Q: The target is a PqqD family protein from Thermoprotei.

Target sequence: MSGKVATTYERVKELKPSKAGSELGFDGQNYLVALSENDVYALAAGAYYVWSLCNGEKTVEQIVKEITTELSSVSESKEKIEEEELREPVALILEQLARVGLISYK

Starting nanobody, numbered sequentially: QVQLQESGGGLVQAGGSLRLSCAASGSDFRAYGYGWYRQAPGKQRELVAVIVGTDTDYADSVKGRFTISRDNAKNTVYLQMDSLRPEDTAVYYCNAFLPGFVMRLYWGQGTQVTVSS

A: Every structure and effect on binding here is computed, reflecting how a structure prediction model judges the interface rather than any measurement.

Q: The first trial makes F101E and R104T in the binder's CDR3. F101 shares a backbone hydrogen bond with target A44. R104 hydrogen-bonds to the backbone of target N38, salt-bridges D39 and rests against Y41. Is this variant predicted to be a poorer binder than the start?

A: No, about equivalent, so the start remains the running best. E101 keeps the backbone bond and reaches target I93, while T104 keeps only Y41. The added packing may offset the lost polar contacts.

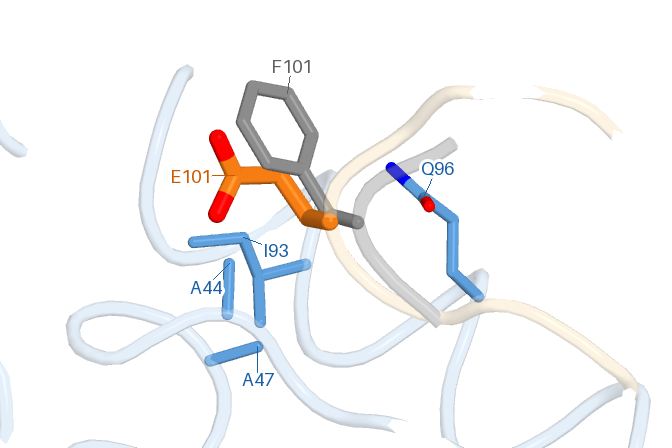
F101E near target A44, A47, I93 and Q96, with the old side chain gray, the new one orange and target residues blue. Each close-up shows one of several predicted models, with close polar atoms joined by dashes; the text goes by what most predictions agree on, which may be fewer bonds.

Q: Next come V102L, R104E and L105Y. V102 touches target Q96 and L97, and R104 pairs with D39. L105 bonds to target V40 backbone to backbone and touches V40 and A42. Is predicted binding worse?

A: Yes, far worse, and no reliable pose emerges. Glutamate may repel target D39, though either larger side chain could also fit badly.

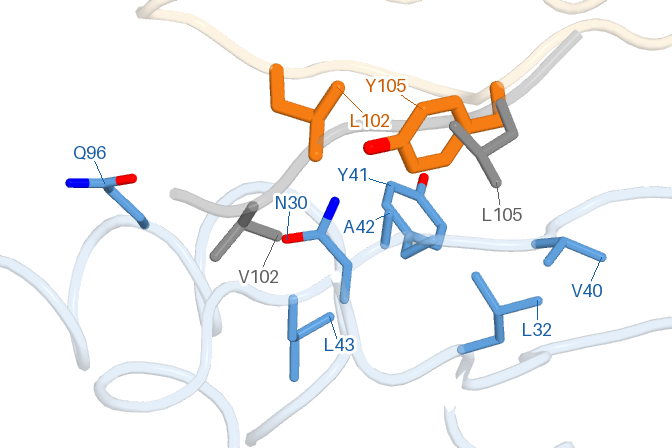
V102L and L105Y overlaid on the earlier pose, near target V40, A42 and Q96.

Q: Binder M103 lies against target A42 and shares a backbone bond with it; R104 engages N38, D39 and Y41. Do M103R and R104K improve, impair or maintain binding?

A: They are predicted to improve it, and both carry forward. R103 keeps the backbone bond without the packing. K104 holds target D39 and Y41 but releases N38. These losses do not explain the gain.

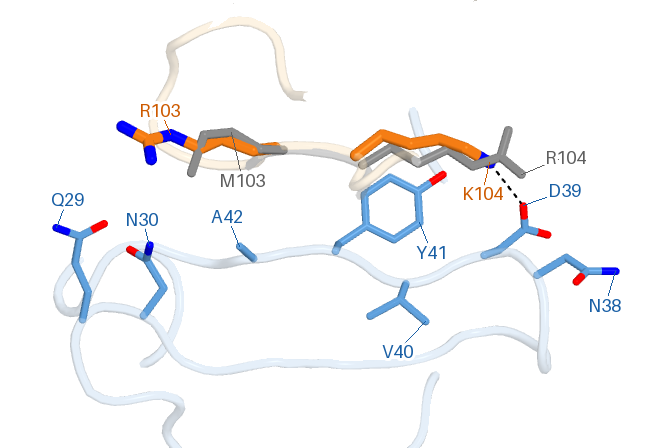
M103R and R104K near target N38, D39, Y41 and A42.

Q: D57, in the binder's CDR2, grazes target Q29. F101 bonds to and now rests on target A44, and V102 meets Q96 and L97. Do D57S, F101M and V102I hurt or help?

A: They help predicted binding and join the running best. S57 still only grazes target Q29. M101 keeps target A44 and adds G46, A47 and I93, while I102 adds A47. Flexible methionine and isoleucine's extra carbon probably fit these helices more closely, though no edit is isolated.

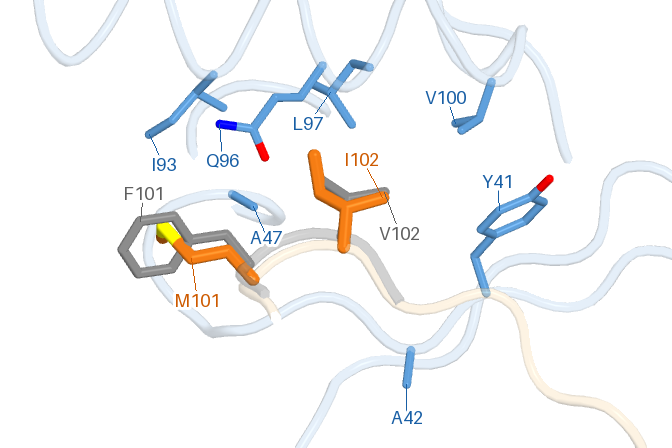
F101M and V102I near target A47, I93, Q96 and L97.

Q: G33S, T54E and L98I alter the binder's CDR1, CDR2 and CDR3, at residues lacking steady target contact. Is this variant expected to be a poorer binder?

A: No, a better one, and all three carry forward. The new residues make no lasting contact either, so contacts offer no explanation. An indirect effect on loop shape is possible.

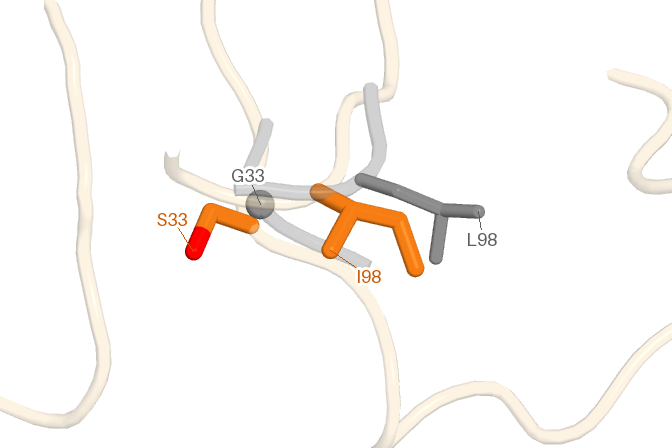
G33S and L98I, with no target residue close enough to draw.

Q: Binder M101 touches target A44, G46, A47 and I93, and R103 bonds to A42's backbone. With M101Y and R103L, is modelled binding worse than for the running best?

A: Yes, far worse, with no dependable placement. A rigid ring may fit the helices less well than methionine, but phenylalanine was accommodated earlier, so R103L may contribute.

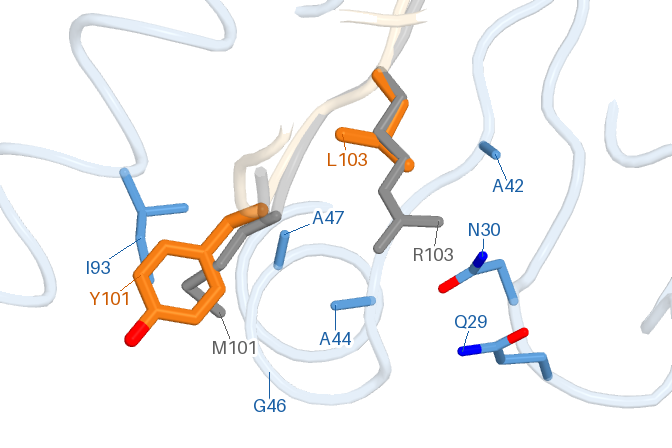
M101Y and R103L near target A42, A44, G46 and I93.

Q: Binder S57 brushes target Q29, I102 nestles among L43, A47, Q96 and L97, and L105 bonds to V40 while touching A42. What is the estimated effect of S57T, I102L and L105I?

A: They likely impair binding severely; the prediction settles on no clear pose. Leucine and isoleucine are equal in size, so where the chain branches may matter, although S57T is not excluded.

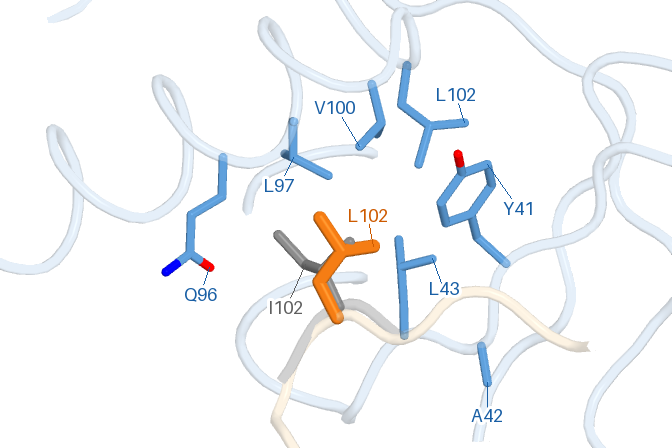
Binder edit I102L near target L43, Q96 and L97.

Q: M101D replaces the methionine spanning target A44 to I93, and R103L the arginine bonded to target A42. Do they hurt or help?

A: They hurt predicted binding greatly, leaving the pose uncertain. Short, charged aspartate probably cannot replace methionine's packing. Still, glutamate was accommodated there, and R103L recurs from the M101Y trial, so it too is suspect.

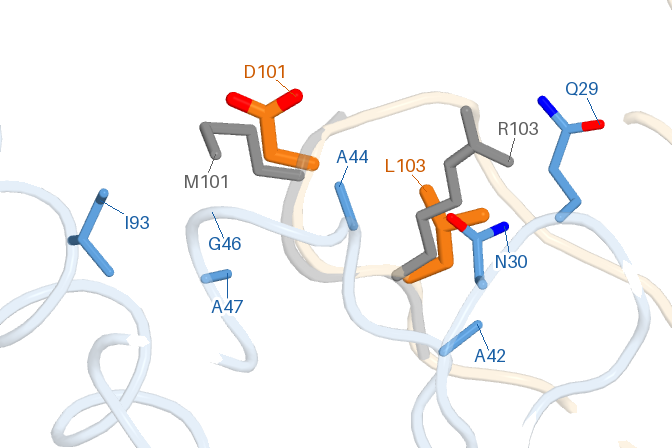
M101D and R103L near target A42, A44, A47 and I93.

Q: S57Y, M101L and I102F change the binder's light touch on target Q29 and both residues against target A47. Is this a poorer binder in the prediction?

A: Yes, much poorer, and its position is unresolved. Both CDR3 replacements remain hydrophobic, suggesting that shape matters too. Phenylalanine may crowd the space beside target L43 and L97.

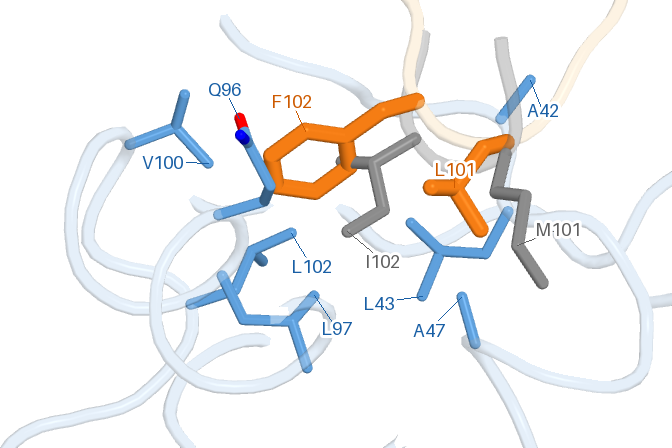
M101L and I102F near target L43, A47, Q96 and L97.

Q: Binder S57 skims target Q29, K104 holds D39 and Y41, and L105 meets V40 and A42. Is the S57Y, K104R, L105I variant computed to bind worse?

A: Yes, far worse. Y57 rests on target Q29, while R104 and I105 retain their predecessors' contacts. Binder R103 gains a hydrogen bond to target N30, but framework L47 loses its backbone bond to target D27. That may reflect a less favorable seating of the nanobody.

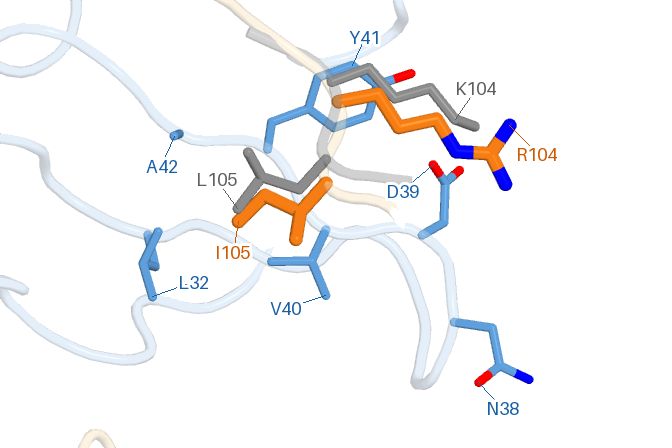
K104R and L105I near target D39, V40, Y41 and A42.

Q: M101D and I102R replace the side chains against target A47, I93 and L97. Do they improve, impair or maintain binding?

A: They are expected to impair it sharply, and no trustworthy pose remains. Burying charges against this largely nonpolar patch would probably be costly.

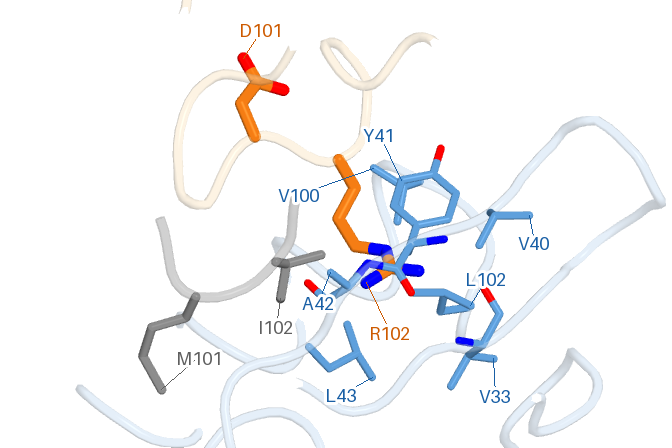
M101D and I102R overlaid on the earlier pose, near target Y41, A42 and L43.

Q: Binder M101 and I102 cover the target's helices, and K104 pairs with target D39. Do M101V, I102Y and K104Q hurt or help?

A: They hurt badly in the prediction, which cannot place the binder reliably. Valine may be too short and tyrosine too bulky. Glutamine cannot form the salt bridge, though the first trial lost that without a net penalty.

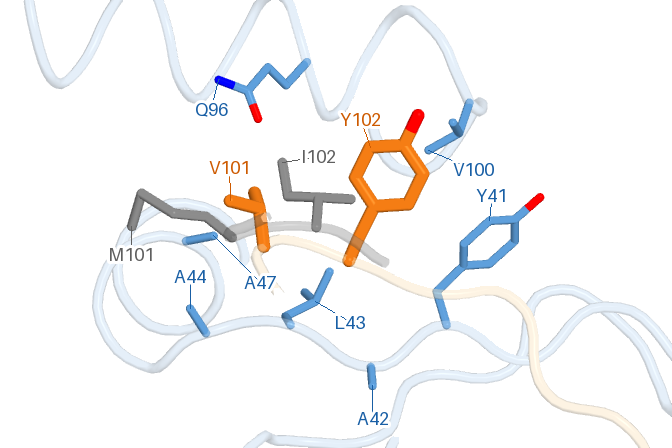
M101V and I102Y near target L43, A44, A47 and Q96.

Q: Binder I102 touches target L43 and L97, R103 bonds to A42, and L105 bonds to V40 and lies on A42. Do I102S, R103H and L105G make a poorer predicted binder?

A: Yes, far poorer, without a convincing pose. Serine and glycine remove nonpolar surface, and glycine may loosen the backbone that pairs with the target's strand. Histidine's part is unclear.

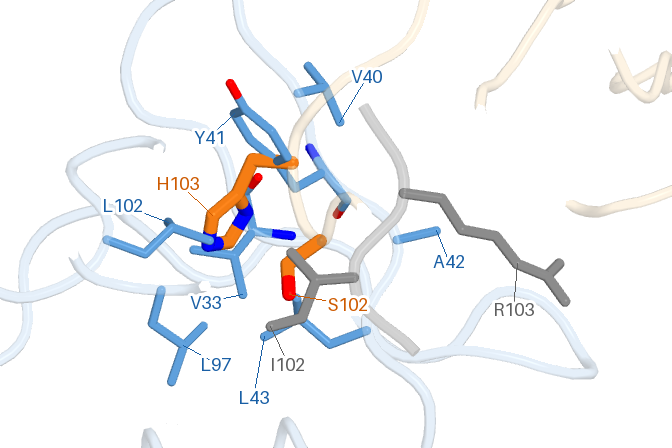
I102S and R103H overlaid on the earlier pose, near target A42, L43 and L97.

Q: S57T, K104E and L105W alter the binder residues beside target Q29, D39 and A42, respectively. Is the variant predicted to be worse at binding?

A: Yes, much worse, with no settled arrangement. As in the R104E trial, an acid would face target D39 and a large ring would follow it. Repulsion, crowding or both could be responsible.

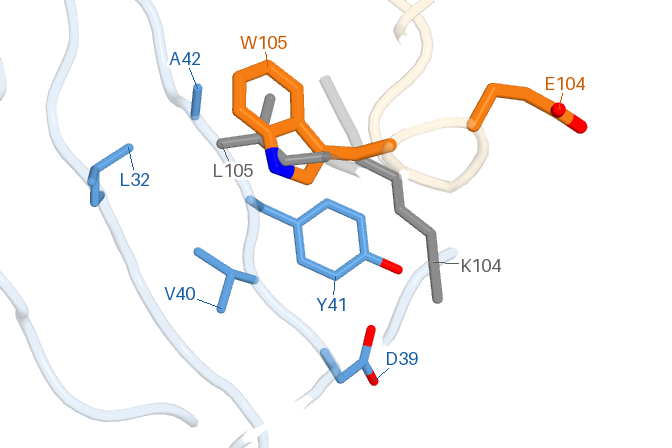
K104E and L105W overlaid on the earlier pose, near target L32, D39, Y41 and A42.

Q: Binder I102 sits against target L43 and the helices, R103 bonds to A42, and K104 engages D39 and Y41. What is the estimate for I102V, R103E and K104I?

A: Predicted binding is heavily impaired, and the pose is in doubt. Valine was accommodated at the start, so the likelier cause is trading two positive charges for a negative one near target D39.

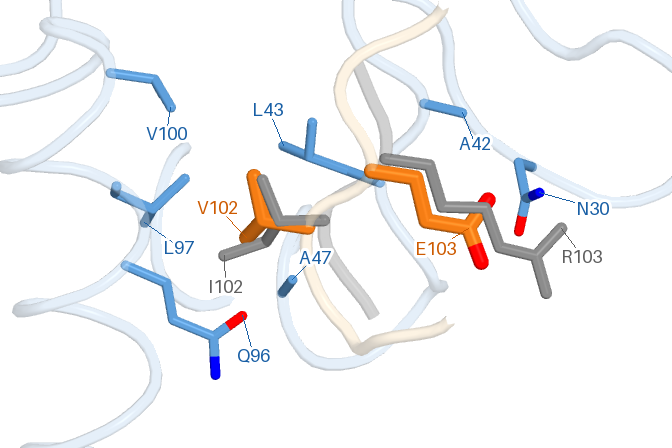
I102V and R103E near target N30, A42, L43 and L97.

Q: With binder S57 just reaching target Q29, K104 on D39 and Y41, and L105 on V40 and A42, do S57I, K104R and L105I hurt or help?

A: They hurt modelled binding greatly. I57 still hardly meets target Q29, R104 adds a bond to N38's backbone, and I105 adds packing against V40. Binder I102, however, loses target L43. The loop may shift, but these contacts scarcely explain so large a drop.

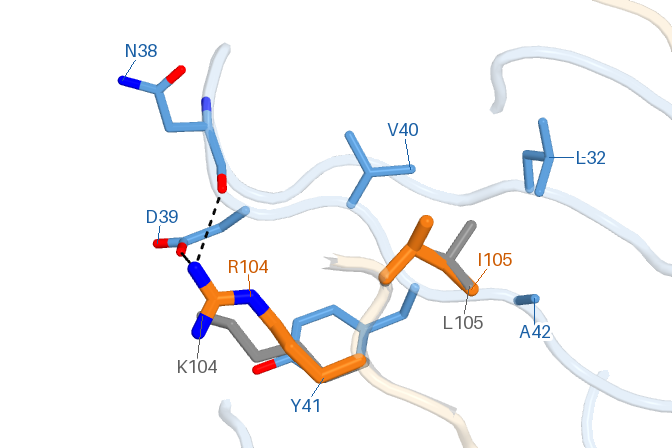
K104R and L105I near target N38, D39, V40 and A42.

Q: S57K, K104R and L105F change those same residues, beside target Q29, D39 and A42. Is this variant predicted to be a poorer binder?

A: Yes, far poorer. The edited positions keep their contacts, F105 adds target L32, and binder R103 gains a bond to target N30, so contacts do not explain the loss. K104R appears in all three variants that keep a pose yet fall sharply, but each also changes positions 57 and 105.

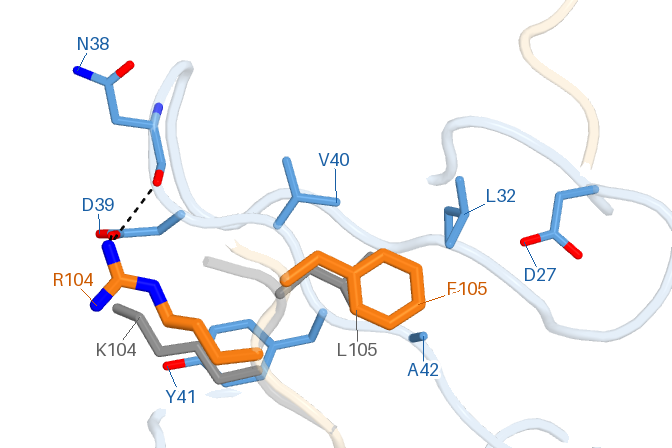
K104R and L105F near target L32, D39, Y41 and A42.

Q: Which design is best overall?

A: The one carrying G33S, T54E, D57S, L98I, F101M, V102I, M103R and R104K. It is predicted to bind far better than the start, with moderate confidence in its interface.

Its sequence: QVQLQESGGGLVQAGGSLRLSCAASGSDFRAYSYGWYRQAPGKQRELVAVIVGEDTSYADSVKGRFTISRDNAKNTVYLQMDSLRPEDTAVYYCNAFIPGMIRKLYWGQGTQVTVSS

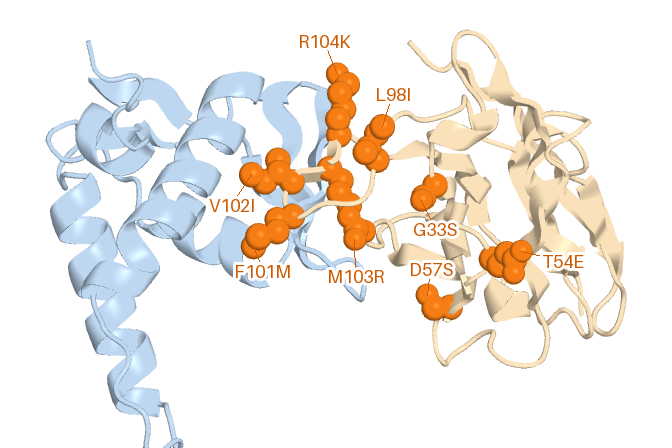
The final complex, with the target pale blue, the binder pale orange and side chains that differ from the start as orange spheres.

Q: What does this target want from a binder?

A: The predictions favor a CDR3 running along the target's strand, with binder positions 101, 103 and 105 making backbone bonds to target A44, A42 and V40. Framework Y37 and L47 support it by bonding to target D27.

For side chains, they favor flexible methionine at 101 and isoleucine at 102 against the helices, arginine at 103, lysine at 104 beside target D39 and Y41, and leucine at 105 over target A42. Serine at 57 and the trio S33, E54 and I98 accompany predicted gains with little or no contact.

They disfavor variants with aromatic or polar residues at 102, acids at 103 or 104, or any tested replacement for L105, and even conservative hydrophobic swaps look risky. Because edits always come in groups, each single-position preference remains an inference.